The target was Cmr5, a protein associated with the type III-B CRISPR RAMP module of Paenibacillus. The site was a largely helical surface formed by stretches near the two ends of its chain, and the binder was a minibinder of 69 residues.

Target sequence: MKSVAHTYAEKALHSIRQIESSSNDKEYGRLCQLFPSMLLVNGLRLTVAFFRSKAGSDPSSNHGRYLSDMEAALGISSWEKELSSPHMTEYRDLSQRTLKAAVWFKRYAEAILRVEASDSMDA

Starting binder: SKEAKKILGKVLQANPDKLDKAKKEAKKKGDPEALLVALHEVAADVVKKNKPVREVFVSLIESVLKEFS

The two are predicted to dock like this:
Amino acid sequence: MKSVAHTYAEKALHSIRQIESSSNDKEYGRLCQLFPSMLLVNGLRLTVAFFRSKAGSDPSSNHGRYLSDMEAALGISSWEKELSSPHMTEYRDLSQRTLKAAVWFKRYAEAILRVEASDSMDA
Amino acid sequence: SKEAKKILGKVLQANPDKLDKAKKEAKKKGDPEALLVALHEVAADVVKKNKPVREVFVSLIESVLKEFS
């Protein structure tokens, strides 16, 4: 049976390898760097809402892809369903799991997509 | 390539205590997290600079993930 960390590391690596060599891989990598810090500062709902706003109606945009890749890593069907729950314990658990997964995305973005920590300022 | 494996190997060998501690923790917990983190910390700079080394590093990470599957 896989641990949570094992699952998140595996899913993050898969997503990073899928984006690698695309013309937009650097932007995706900057989003990987931005998301965990934004989550810590603004909370999960606002962070997801910001990414959805930037994606607009284009799920293939890097913001849309990041949200979709994170859904896959967390094993959730949609952010809308999961974030509509009023129960604070479930929200806190999802936020903690999301942060753990996002840290793996950030690690692989920095190593594989060659993004610097300072490059996230404008994402 | 053989050159890329040699380069990565030298970097890992320069940090034997950190990697040994991480390997032991990963085996004790049955969880690769400590080992994956240590590998990333040790190799990040060389992986960023050298695409063939990056490819060997990804293969190493996949191998660790399989070992703990």

The binder's second helix lay against the target's Ala5, His6, Trp104, Arg107 and Ala111, and its third against His6, Glu10, Arg17, Tyr108, Ile112 and Arg114. All structures and shifts in binding were computed, not measured. Each mutant was built on, and compared with, the best design so far, called the template.

The first mutant carried D31N, and its predicted affinity fell. The binder's Asp31, in a loop, had hydrogen bonded to the target's Ser3, whereas asparagine merely rested against it. The binder's Val47 also lost contact with target Ala111. The missing hydrogen bond was a plausible cause.

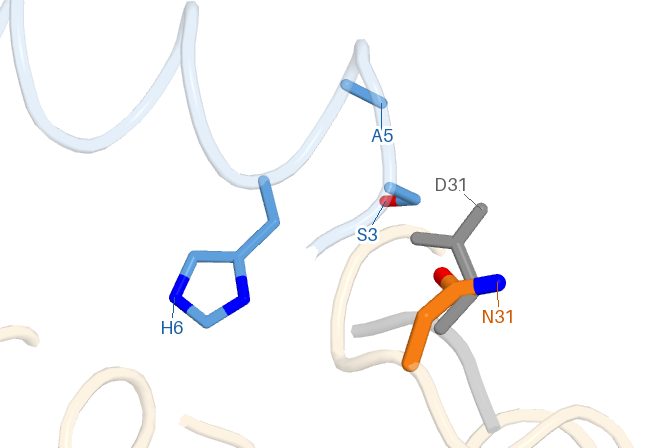
D31N, with the old side chain in gray, the new one in orange, and target Ser3, Ala5 and His6 in blue. Only one of the repeated predictions is pictured each time, with dashes for its possible hydrogen bonds; only those that persist from model to model count as bonds in the text.

Adding I61W was expected to make binding much weaker. Ile61, in the binder's third helix, had sat against target Tyr108, and with tryptophan the binder could not be placed reliably. The indole was probably too large for the space.

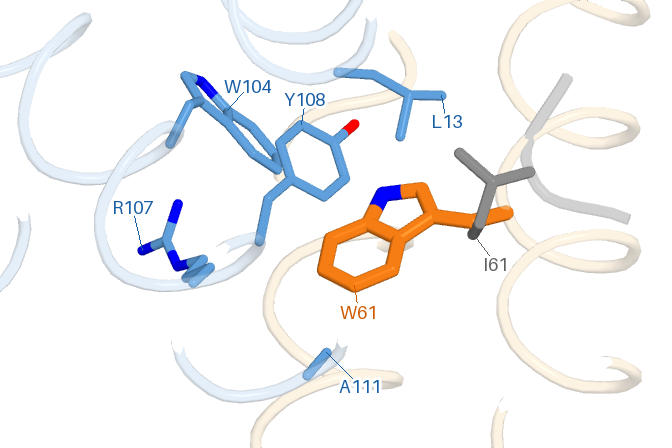
I61W with target Leu13, Trp104, Arg107, Tyr108 and Ala111.

In the model, E33L left the binder far worse at binding. Glu33, early in its second helix, had touched the target's Ala5 and Trp104. Leucine might seem suited to such nonpolar partners, but no trustworthy complex emerged, and the contacts did not explain why.

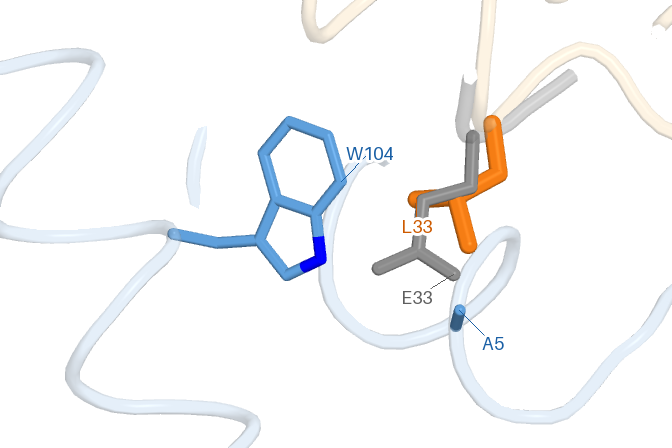
E33L beside target Ala5 and Trp104.

P16K produced tighter predicted binding than the template and was carried forward. Neither residue at this first-helix position made lasting contact with the target. Elsewhere, the binder's Asp31 settled against target Ser3, and its Ile61 reached target Leu13. The effect was presumably indirect, perhaps through removing proline's constraint on the helix.

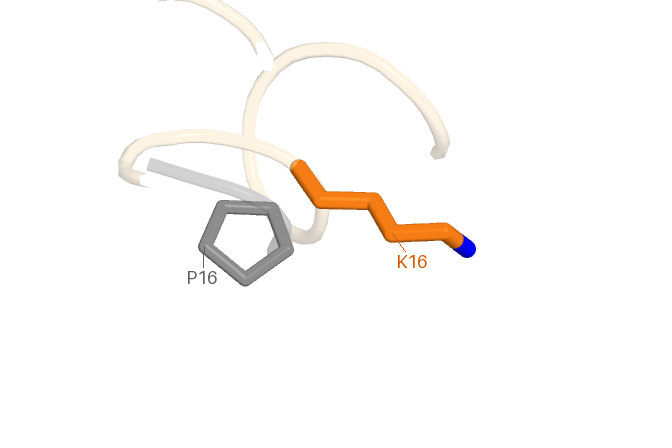
P16K, with no target residue near enough to draw.

The next mutant combined V58Y and F68R, and its computed affinity dropped steeply. In the binder's third helix, Val58 had met target Arg17 and Ile112, while Phe68 had grazed target His6. The mutant had no dependable docking arrangement. Crowding by tyrosine was one possibility, but either change could have been responsible.

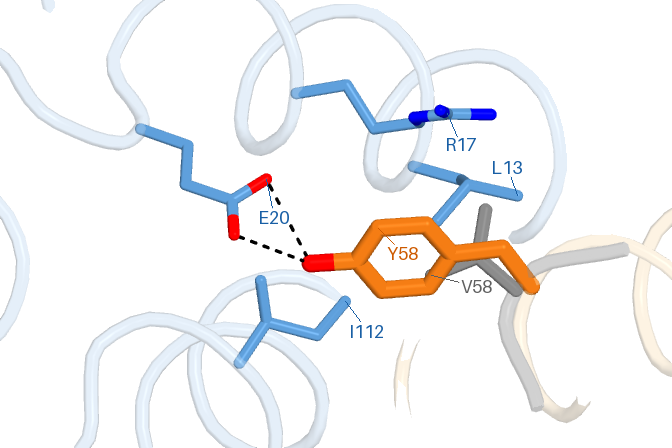
V58Y among target Leu13, Arg17, Glu20 and Ile112.

Introducing P32V was predicted to weaken binding greatly. At the start of the binder's second helix, valine touched target His6 just as proline had. The binder's His40 gained target Tyr108, while its Ile61 lost target Leu13. Proline suits the first turn of a helix and may have helped set this one's position.

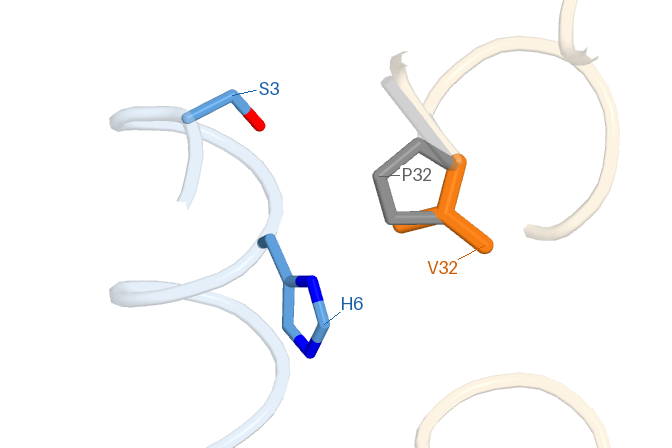
P32V next to target Ser3 and His6.

As modelled, E62K made the binder far better at binding, and this mutant became the template. Glu62, in the binder's third helix, had formed a salt bridge with target Arg17, whereas lysine lay against target Leu13. The binder's Val58 now reached Leu13 too. Covering that leucine, partly with lysine's hydrocarbon stem, seemed to be worth more than the ion pair.

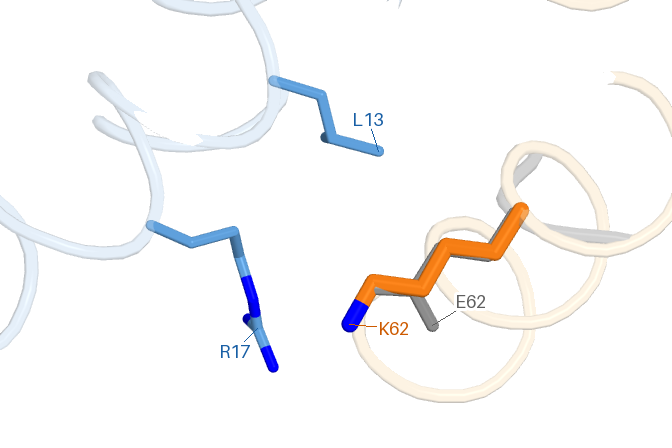
E62K with target Leu13 and Arg17.

Compared with the template, A44L and L65F together gave tighter computed binding, and both were kept. In the binder's second helix, Ala44 had lacked a consistent partner, while leucine reached target Glu110 and Ala111. In its third, Phe65 retained the old leucine's backbone hydrogen bond to target His6 and contacts with His6 and Glu10, adding Ala9 and Leu13. Both larger side chains apparently filled empty space, though their contributions could not be separated.

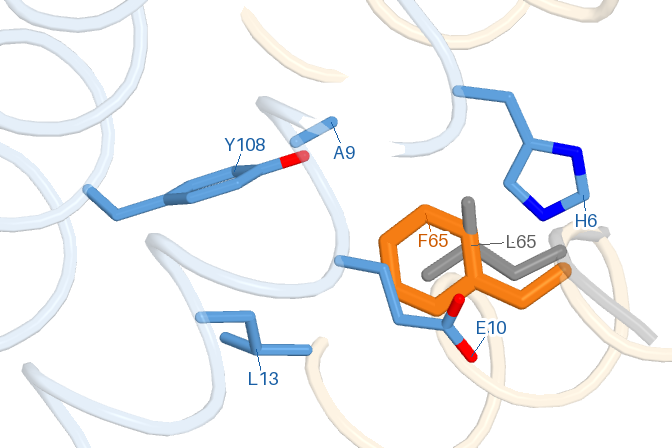
L65F with target His6, Ala9, Glu10, Leu13 and Tyr108.

The mutant bearing F65Y and S69T had much lower predicted affinity. The binder's Tyr65 kept the phenylalanine's contacts and added hydrogen bonds to the target's Tyr108 and Ala9 backbone. Its terminal Thr69, like serine, only brushed target Lys2 and His6. Burying the tyrosine hydroxyl may have cost more than those bonds repaid, although a role for threonine could not be excluded.

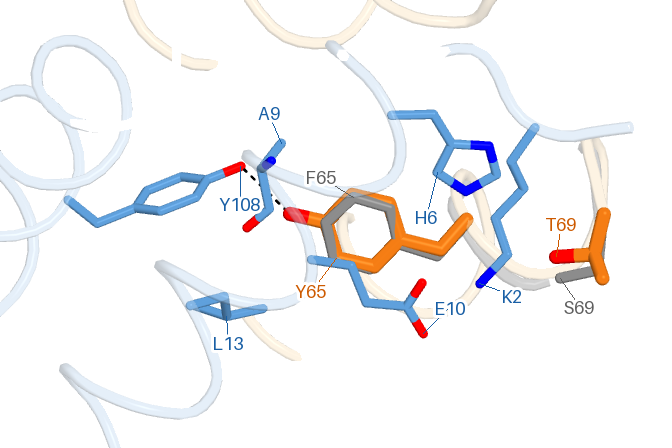
F65Y and S69T with target Lys2, His6, Ala9, Glu10, Leu13 and Tyr108.

Adding D31S was expected to make little difference to binding, so the template stood. Serine made less contact with target Ser3 but preserved the hydrogen bond, and the binder's Lys48 came against target Arg114. Taken with the asparagine result, this suggested that the hydrogen bond mattered more than the charge.

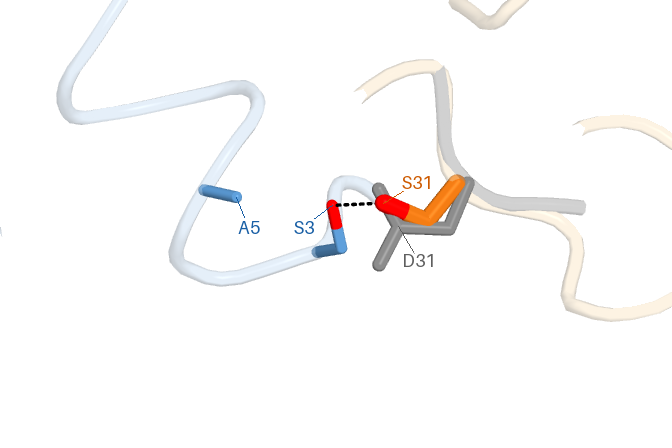
D31S near target Ser3 and Ala5.

In the model, E33R left binding about the same and was not kept. The binder's Glu33 by now touched only target Ala5, and arginine did likewise. Since leucine had fared badly on an earlier template, the position seemed to prefer a long polar side chain of either charge.

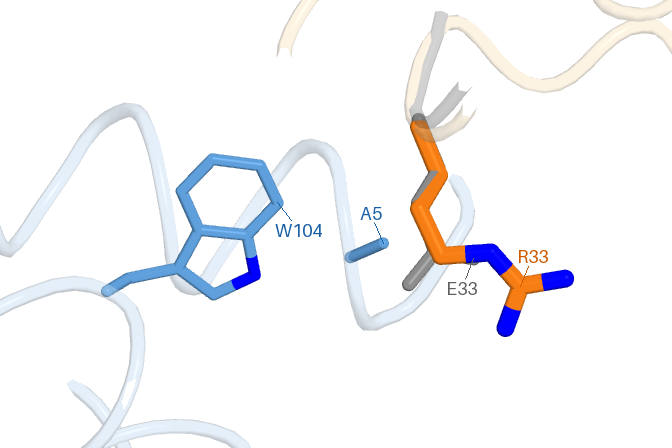
E33R beside target Ala5 and Trp104.

F65E produced looser predicted binding than the template. Glutamate kept the backbone hydrogen bond to target His6 but lost the target's Ala9 and Leu13, and brought a negative charge close to its Glu10. Both repulsion and lost nonpolar contact probably contributed.

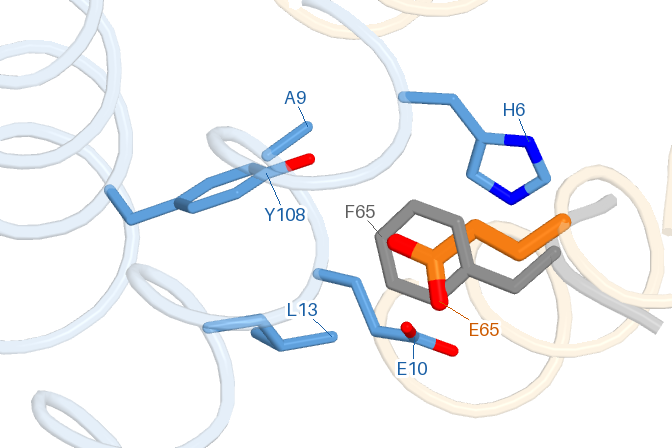
F65E with target His6, Ala9, Glu10, Leu13 and Tyr108.

With K48Q, computed affinity roughly matched that of the template, which was retained. Lys48, in the binder's second helix, had skimmed target Glu110, Ala111, Arg114 and Val115. Glutamine formed a hydrogen bond to the Glu110 backbone, perhaps gaining little because water could serve as well.

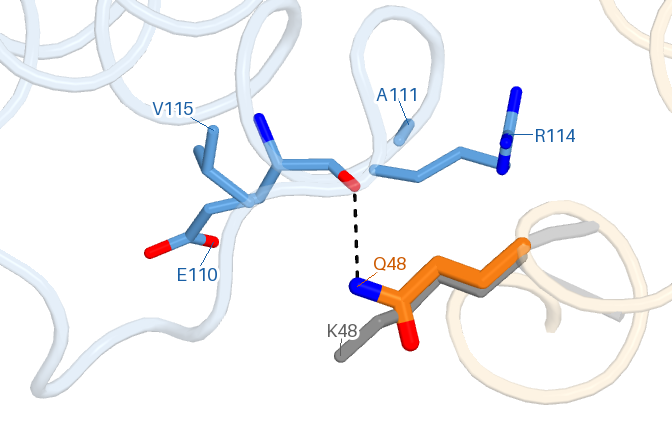
K48Q near target Glu110, Ala111, Arg114 and Val115.

Introducing V58I was predicted to leave binding much as it was, and valine stayed. Isoleucine preserved the contacts with target Leu13 and Arg17 and added one with Ile112. There was apparently room for its extra carbon, but little benefit.

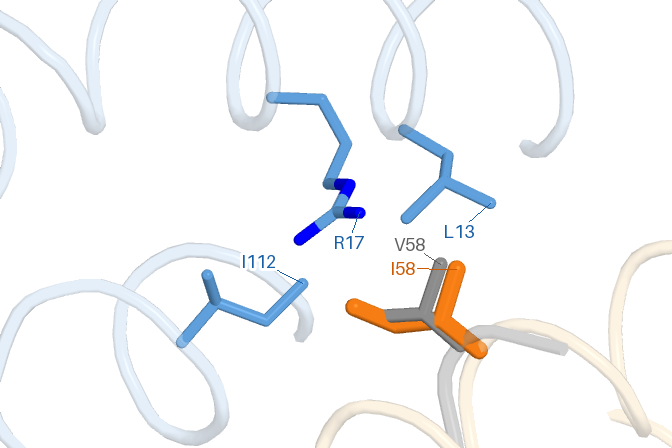
V58I among target Leu13, Arg17 and Ile112.

As modelled, F65N left the binder worse at binding. Asparagine held on to target His6, backbone hydrogen bond included, but lost Ala9, Glu10 and Leu13. Because this replacement was neutral, it suggested that losing the ring's coverage was costly even without charge repulsion.

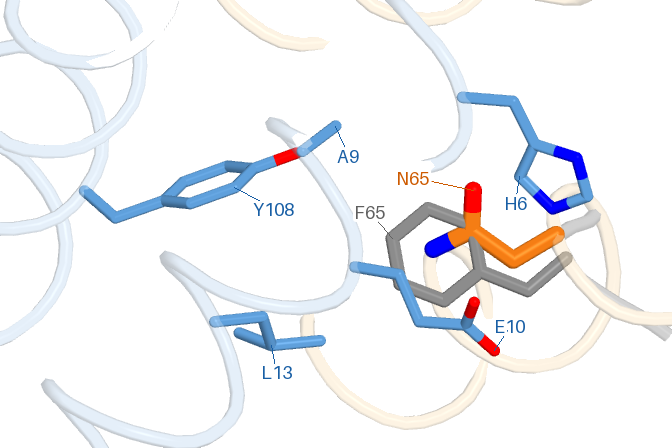
F65N with target His6, Ala9, Glu10, Leu13 and Tyr108.

Against the template, E33D with L36Y gave far looser predicted binding. The binder's Glu33 had touched target Ala5, and its Leu36, a turn further along the second helix, had leaned on target Trp104. The mutant's placement was too uncertain to read contacts from. The shorter acid, the bulkier ring or both could have been at fault.

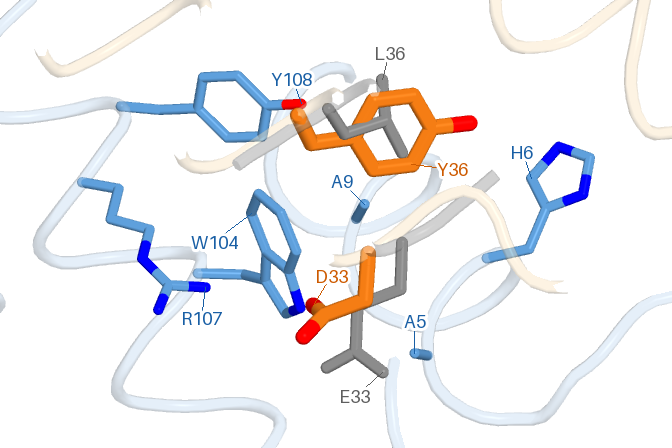
E33D and L36Y with target Ala5, His6, Ala9, Trp104, Arg107 and Tyr108.

The mutant carrying E33P and K48L showed a large fall in computed affinity. The binder's Pro33 touched target His6 as well as Ala5, and its Leu48 traded lysine's glancing contacts for a firmer one with target Arg114. Binder Asp31 gained a hydrogen bond to the target's Ser3 backbone, and binder Arg54 a salt bridge with target Glu20. However, the binder's Val58 and Lys62 both left target Leu13, and its Phe65 lost the backbone hydrogen bond to His6. These losses along the third helix probably outweighed the gains, though neither change could be blamed alone.

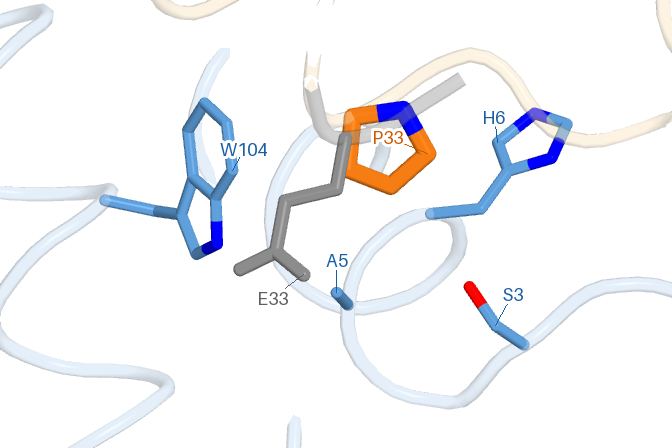
E33P with target Ser3, Ala5, His6 and Trp104.

The best design therefore carried P16K, A44L, E62K and L65F. It was predicted to bind far better than the starting binder, and its interface was modelled with confidence.

Final binder: SKEAKKILGKVLQANKDKLDKAKKEAKKKGDPEALLVALHEVALDVVKKNKPVREVFVSLIKSVFKEFS

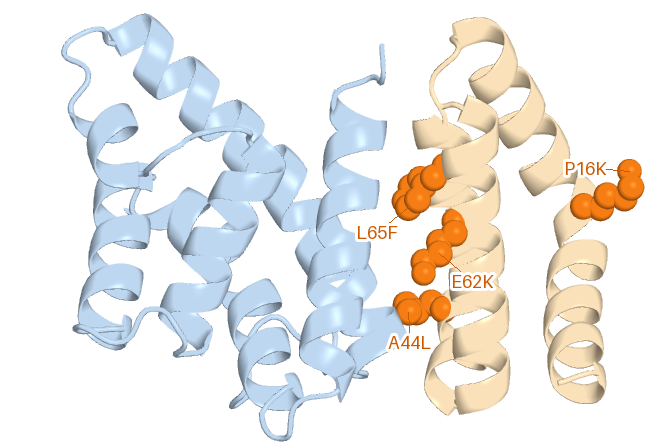
The final complex, with the target in pale blue, the binder in pale orange, and side chains that differ from the start as orange spheres.

Overall, the predictions favored a binder whose third helix covered the target's Leu13 and its neighbors. That meant valine or isoleucine at binder position 58, isoleucine at 61, lysine rather than glutamate at 62, and phenylalanine at 65, spanning target His6, Ala9, Glu10 and Leu13. Along the binder's second helix, the favored design set Leu36 and Val37 against target Trp104, His40 against target Arg107, and Leu44 and Val47 against target Ala111. Around the start of that helix, the predictions preferred aspartate or serine at 31 to hydrogen bond with target Ser3, proline at 32, and a long charged residue at 33. Away from the interface, they favored lysine over proline at binder position 16.

They argued against tryptophan at binder position 61, glutamate or asparagine at 65, asparagine at 31, valine at 32 and leucine at 33. Tyrosine at 36, 58 or 65 was also suspect, though each was tried only alongside another change. Extra hydrogen bonds and salt bridges did not reliably improve predicted binding, and the gains at the interface came with broader nonpolar contact.